# Mutating a minibinder against a phage head-tail adapter protein

The target was a phage head-tail adapter protein from Bacillaceae, or possibly one domain of it.

Target sequence: MLYRDVLFLITPGEEQQNEDGYPIPGSDQPEKKQVFVNKKDVKSSEFYFAAQAGEKLEQMFELFSFDYNGQPQVEYQGKMYDVYRTYDKGEKIELVCKRYVP

Starting minibinder: GEEEEEELEKEVAKILKNFSKKQLERLMEILQRKLIEYYREKNGKSEESKKAFRIAYRIAFLTWRRLRELEAEEAQ

Predicted structure:
Amino acid sequence: MLYRDVLFLITPGEEQQNEDGYPIPGSDQPEKKQVFVNKKDVKSSEFYFAAQAGEKLEQMFELFSFDYNGQPQVEYQGKMYDVYRTYDKGEKIELVCKRYVP
Amino acid sequence: GEEEEEELEKEVAKILKNFSKKQLERLMEILQRKLIEYYREKNGKSEESKKAFRIAYRIAFLTWRRLRELEAEEAQ
Repeated sequence: MLYRDVLFLITPGEEQQNEDGYPIPGSDQPEKKQVFVNKKDVKSSEFYFAAQAGEKLEQMFELFSFDYNGQPQVEYQGKMYDVYRTYDKGEKIELVCKRYVP
Repeated sequence: GEEEEEELEKEVAKILKNFSKKQLERLMEILQRKLIEYYREKNGKSEESKKAFRIAYRIAFLTWRRLRELEAEEAQ
């Protein structure tokens, strides 16, 4: 089994309005895509370098490159993360994630 | 339509209940490798190839879900 876990890739919603300027019900809902992943630890050097810039890297995920379309957020086990950096390795891609700060 | 797809997934889920954990893990590996193979078919824009990719993906999620159910049962 190549990937043993799943998560949601999240595209945040953006409220849409009808021609009269009123919000379209439900148009602000995030788009979620469930994909297979393996959870990986953030490398120590990357963790400390980002920490010096005020960023707390928390988790890395590996997934099929064909599943990733530039989504800026991840939901894993009910927790939200921002995608801080990606490493494209051809058929695989690694997402380095930090805490979601609203 | 969607009703036909829902019925198919229901029947596949029933079949997967008869698989052992080891068989499900092997099936997951086969399905995930097939996803890569279908994707590598560059310019494989045939509707048959796209359909095969989508079906394999859905069966892989059903298989993963059954594995999670078995793991939860083992934890009890």

The site on the target combined its N-terminal residues, Met1 to Val6, a strand carrying Gln34 to Phe36, and a neighbouring patch formed by Phe64 and Phe66. Much of this surface was hydrophobic, with charges supplied by Arg4, Asp5, Asp67 and Glu91. The 76-residue binder met it with its second and third helices.

All structures and binding effects described here were predicted by computation, and none was measured. Each variant was built from, and compared with, the best design so far, called the incumbent.

## Ala60→Asp

With Ala60→Asp in helix 3, the variant ranked far lower than the incumbent. The alanine had rested against target Phe36, whereas the aspartate variant could not be placed reliably on the target. A likely reason is the cost of stripping water from a carboxylate and pressing it against an aromatic ring.

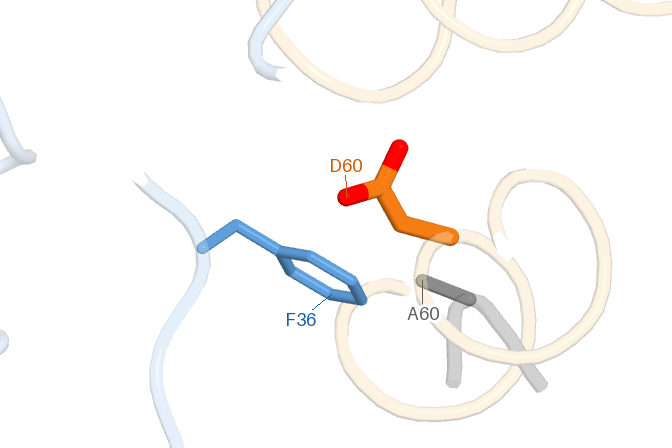
Ala60→Asp beside target Phe36, with the old side chain in gray, the new one in orange and the target residue in blue. The close-ups each come from a single predicted structure, whose polar contacts are dashed; only those that persist from model to model count as bonds in the text.

## Tyr39→Met

Tyr39→Met in helix 2 left the ranking about the same and was not kept. Both side chains lay against target Phe66, suggesting that a flexible hydrophobic chain could stand in for the ring.

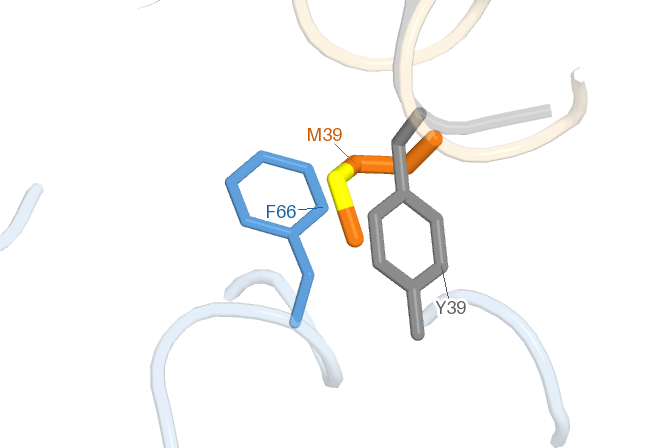
Tyr39→Met next to target Phe66.

## Gln32→Phe

Gln32→Phe had little predicted effect, and the incumbent stayed. From helix 2, glutamine had hydrogen-bonded to the backbone of target Leu2 and Tyr3 while touching both residues and Phe64. Phenylalanine gave up the hydrogen bonds but kept the packing and reached target Phe36. The added nonpolar contact may have offset the loss.

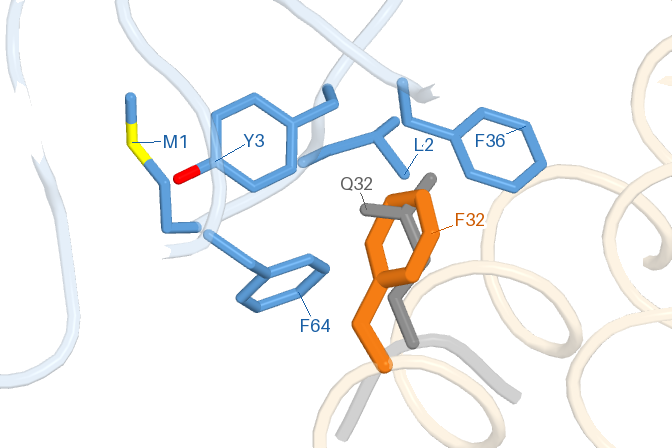
Gln32→Phe among target Met1, Leu2, Tyr3, Phe36 and Phe64.

## Leu35→Val

The Leu35→Val variant underperformed in silico. Leucine, on helix 2, had only grazed target Phe66. Valine made fuller contact with it, but binder Gln32 lost its packing against target Phe64. Leucine may have helped to position its neighbours in a way that a shorter side chain could not.

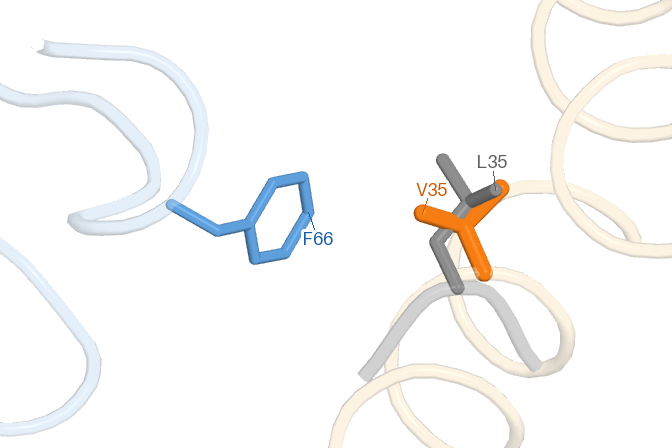
Leu35→Val beside target Phe66.

## Gln32→Leu

Gln32→Leu was predicted to diminish binding. Leucine touched target Tyr3, Phe36 and Phe64, but lost the backbone hydrogen bonds and the contact with target Leu2. Elsewhere, binder Leu35 settled against target Phe66 and binder Glu71 formed a salt bridge with target Arg4. Despite these gains, leucine perhaps offered too little surface to make up for the hydrogen bonds as phenylalanine seemed to.

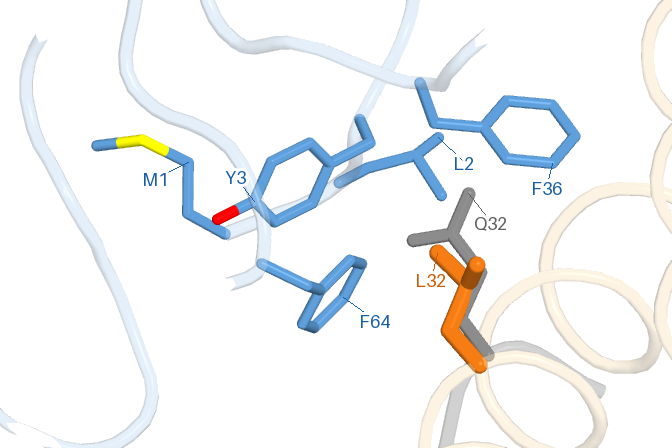
Gln32→Leu with target Met1, Leu2, Tyr3, Phe36 and Phe64.

## Ile36→Val

The helix 2 mutation Ile36→Val ranked about level with the incumbent and was set aside. Both β-branched residues contacted target Phe64, so isoleucine's extra carbon appeared dispensable.

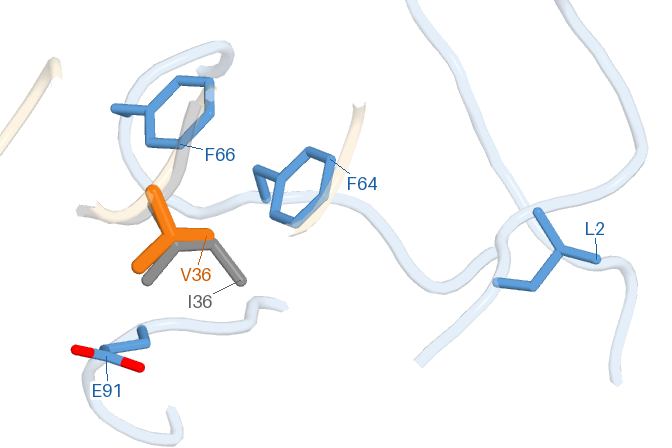
Ile36→Val near target Leu2, Phe64, Phe66 and Glu91.

## Glu25→Asp

Glu25→Asp was expected neither to help nor to hurt, and glutamate stayed. On helix 2, it had brushed target Met1 and Arg4, whereas aspartate formed a salt bridge with that arginine. Ion pairs at the rim of an interface often yield little because water competes for both partners, which may have applied here.

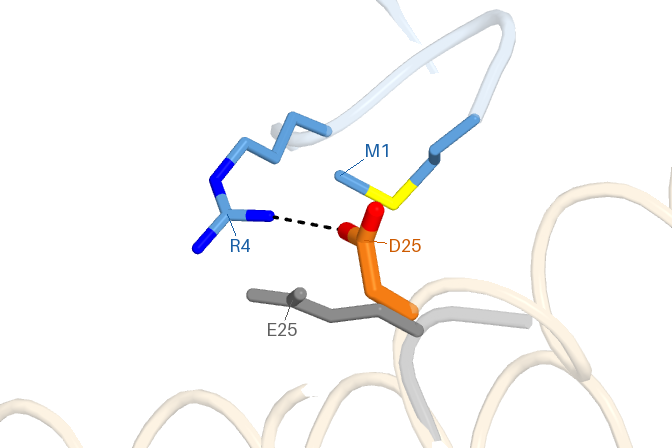
Glu25→Asp alongside target Met1 and Arg4.

## Tyr57→Trp

The modelled interaction got much weaker with Tyr57→Trp in helix 3. Tyrosine had packed against target Phe36 and Asp67 and hydrogen-bonded to the latter. Tryptophan touched target Gln34 and Phe36 but abandoned Asp67. One turn along the helix, binder Phe61 also lost target Val6, Val35 and Phe36. The bulky indole thus seemed both to remove a polar anchor and to disturb adjacent packing.

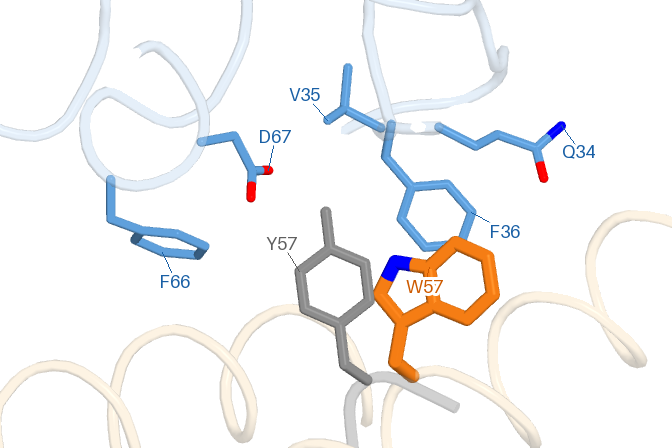
Tyr57→Trp among target Gln34, Val35, Phe36, Phe66 and Asp67.

## Phe61→Leu

The Phe61→Leu variant outperformed the starting design in silico and became the incumbent. Phenylalanine had spread from helix 3 over target Val6, Gln34, Val35 and Phe36, while leucine touched only Gln34 and Phe36. Binder Tyr57 gained a hydrogen bond to the backbone of target Phe36, although binder Gln32 lost contact with target Phe64. The smaller residue may have let the helix sit better against the strand. A side chain with more contacts is not necessarily the better fit.

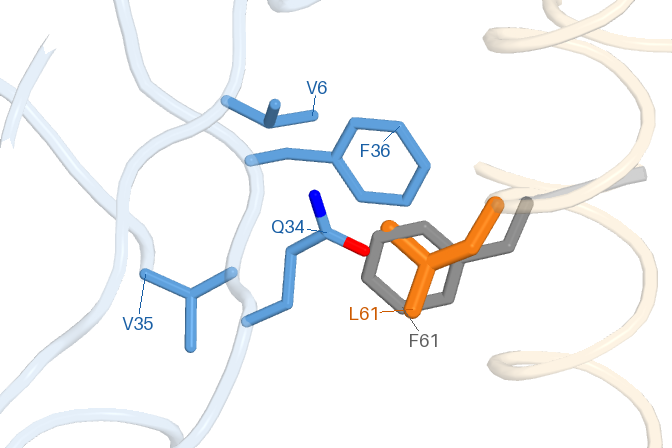
Phe61→Leu against target Val6, Gln34, Val35 and Phe36.

## Met28→Val

Met28→Val in helix 2 was predicted to boost binding, and it joined Leu61 in the incumbent. In the preceding design, methionine had leaned on target Phe36, whereas valine lay against target Met1. Along the same helix, binder Glu29 gained a hydrogen bond to the backbone of target Met1, binder Arg33 met target Leu2, and binder Gln32 recovered target Phe64. The compact valine plausibly allowed the target's N-terminus to nestle along the helix.

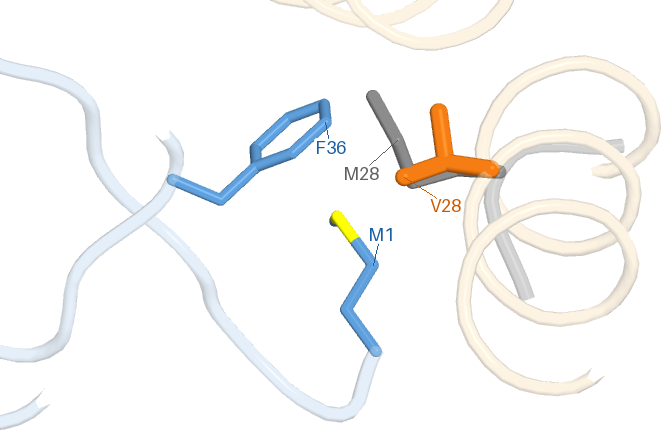
Met28→Val with target Met1 and Phe36.

## Leu35→Ala

Leu35→Ala ranked lower than the new incumbent. Alanine, like leucine, only skimmed target Phe66, but binder Gln32 lost target Phe64, as it had with valine at position 35. That loss was unlikely to be the whole explanation, since it had also accompanied Phe61→Leu. Both substitutions suggested that leucine's bulk supported the binder's local structure.

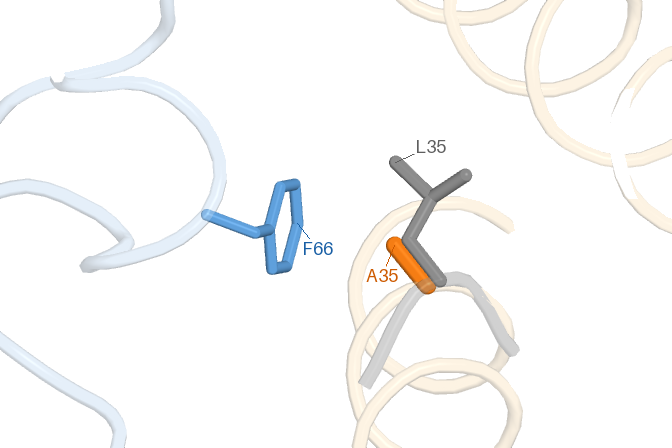
Leu35→Ala near target Phe66.

## Trp64→Gln

Trp64→Gln in helix 3 was expected to hurt binding. Glutamine preserved tryptophan's hydrogen bond to the backbone of target Arg4 and its contact with target Phe36, but no longer covered Asp5 and Val6. Binder Arg68 gained a hydrogen bond to the same backbone and a salt bridge with target Asp5. These polar additions apparently could not replace the broad face of the indole.

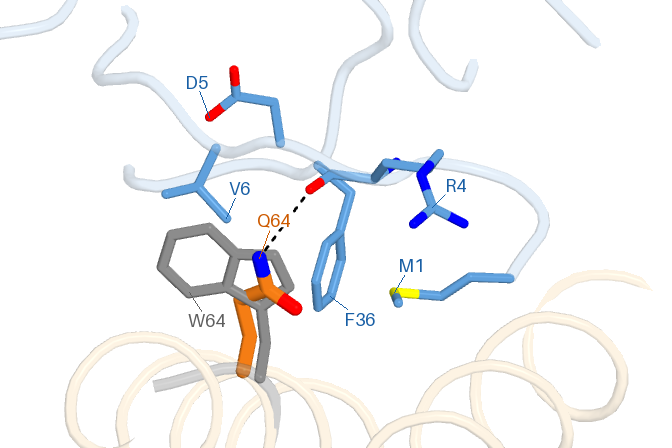
Trp64→Gln among target Met1, Arg4, Asp5, Val6 and Phe36.

## Leu67→Met

The modelled interaction hardly changed with Leu67→Met in helix 3, so leucine remained. Methionine turned a glancing contact with target Met1 into fuller packing, and binder Ile36 reached target Glu91. These contacts with loop residues were perhaps too peripheral to matter.

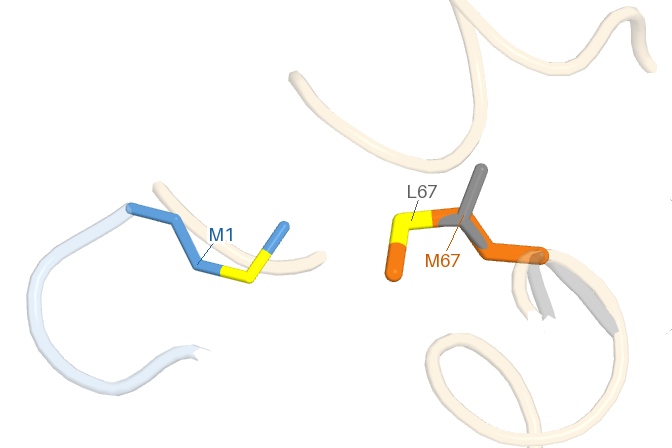
Leu67→Met beside target Met1.

## Gln32→Tyr

Gln32→Tyr underperformed by a wide margin in silico. Glutamine had held the backbone of target Leu2 and Tyr3 and touched Phe64, but tyrosine yielded no dependable model of the complex to compare. Because phenylalanine had been tolerated, the added hydroxyl may have lacked room or a partner. This inference is tentative, as phenylalanine was tested before positions 28 and 61 changed.

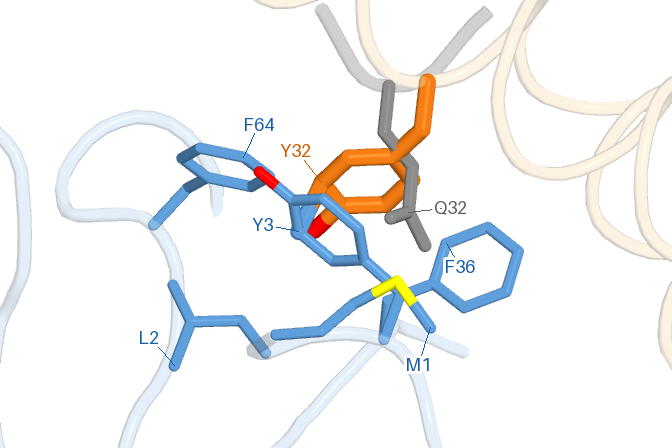
Gln32→Tyr near target Met1, Leu2, Tyr3, Phe36 and Phe64.

## Tyr39→Trp

The Tyr39→Trp variant roughly matched the incumbent in silico and did not replace it. Tyrosine now contacted target Phe66 and Glu91, and the larger ring simply met the same partners.

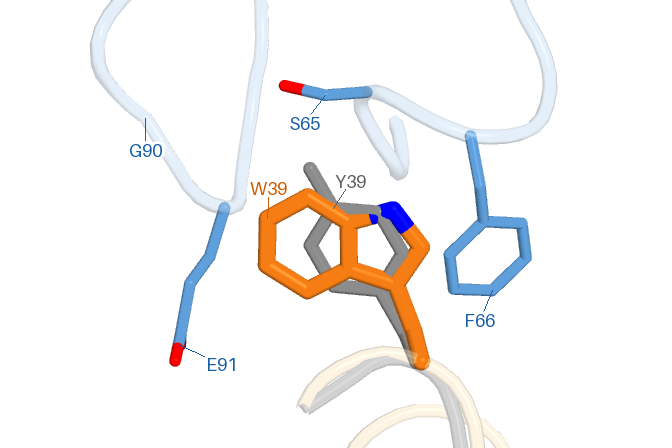
Tyr39→Trp with target Ser65, Phe66, Gly90 and Glu91.

## Glu74→Leu

Glu74→Leu made no appreciable difference to the ranking and was dropped. At this position near the end of helix 3, neither the charged nor the hydrophobic side chain had a lasting contact with the target.

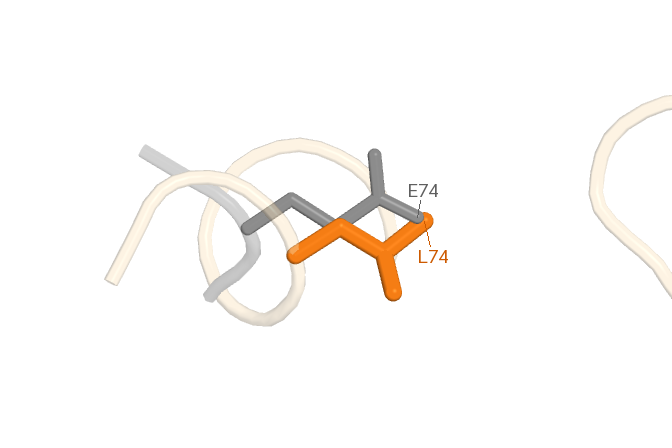
Glu74→Leu, with no target residue near enough to draw.

## Tyr39→Phe

Predicted binding held steady with Tyr39→Phe, and tyrosine was retained. Removing the hydroxyl cost the contact with target Glu91 but preserved that with Phe66. Every residue tried here touched this target ring, which was probably the position's main contribution.

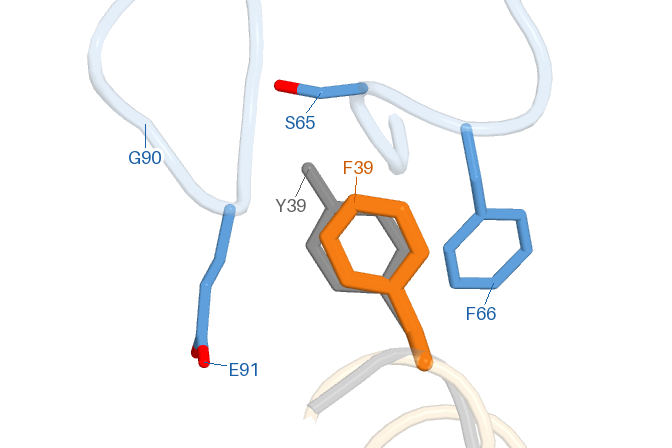
Tyr39→Phe beside target Ser65, Phe66, Gly90 and Glu91.

## Lys51→Arg

Lys51→Arg ranked about the same as the incumbent and was not adopted. The mutation conserved a positive charge on helix 3, and neither residue consistently reached the target.

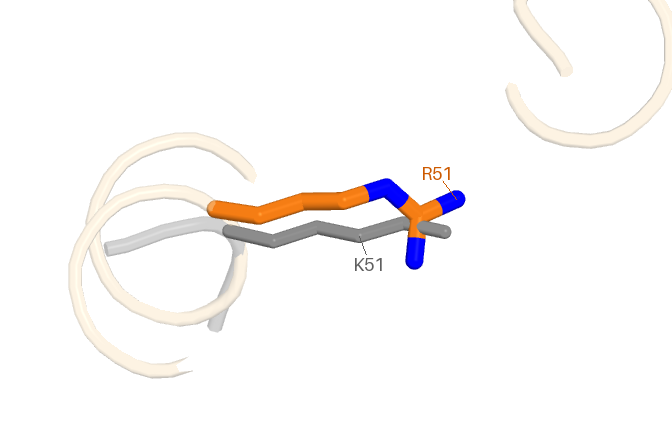
Lys51→Arg, with no target residue within drawing range.

## The design carrying Met28→Val and Phe61→Leu

The best design overall combined Met28→Val and Phe61→Leu. It ranked far higher than the starting design, and its interface was predicted with confidence.

Final sequence: GEEEEEELEKEVAKILKNFSKKQLERLVEILQRKLIEYYREKNGKSEESKKAFRIAYRIALLTWRRLRELEAEEAQ

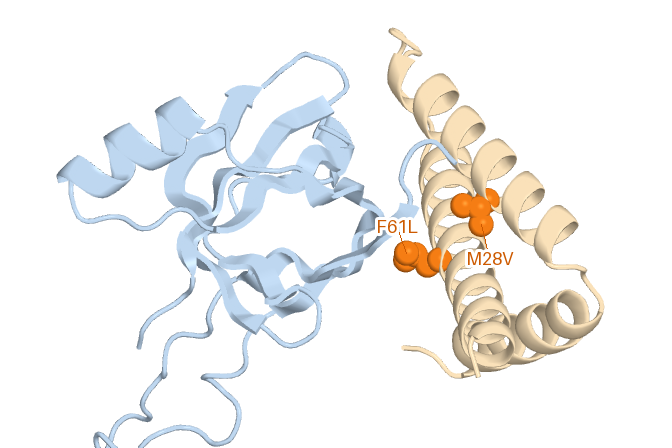
The whole final complex, with the target in pale blue, the binder in pale orange and the side chains from Met28→Val and Phe61→Leu as orange spheres.

## What this target wants from a binder

The predictions favored hydrophobic cover for the target's phenylalanines. Binder Tyr57, Ala60, Leu61 and Trp64 surrounded target Phe36, binder Gln32 and Ile36 met target Phe64, and binder Tyr39, Phe53 and Tyr57 covered target Phe66. Polar contacts accompanied this packing: binder Glu29, Gln32, Tyr57 and Trp64 hydrogen-bonded to the target's backbone, Tyr57 also bonded to target Asp67, and binder Arg40 paired with target Glu91.

On the binder, the predictions preferred modest aliphatic side chains at positions 28 and 61, namely valine and leucine. They favored keeping leucine at 35, tyrosine at 57, alanine at 60 and tryptophan at 64. Glutamine suited position 32, where phenylalanine was the only tested alternative to match it. Position 39 accepted aromatic residues or methionine, and position 36 accepted isoleucine or valine. The mutations at 25, 51, 67 and 74 offered no predicted gain.

The binder changes that the predictions argued against were aspartate at 60, tryptophan at 57 and tyrosine at 32 above all, followed by leucine at 32, shorter side chains at 35 and glutamine at 64.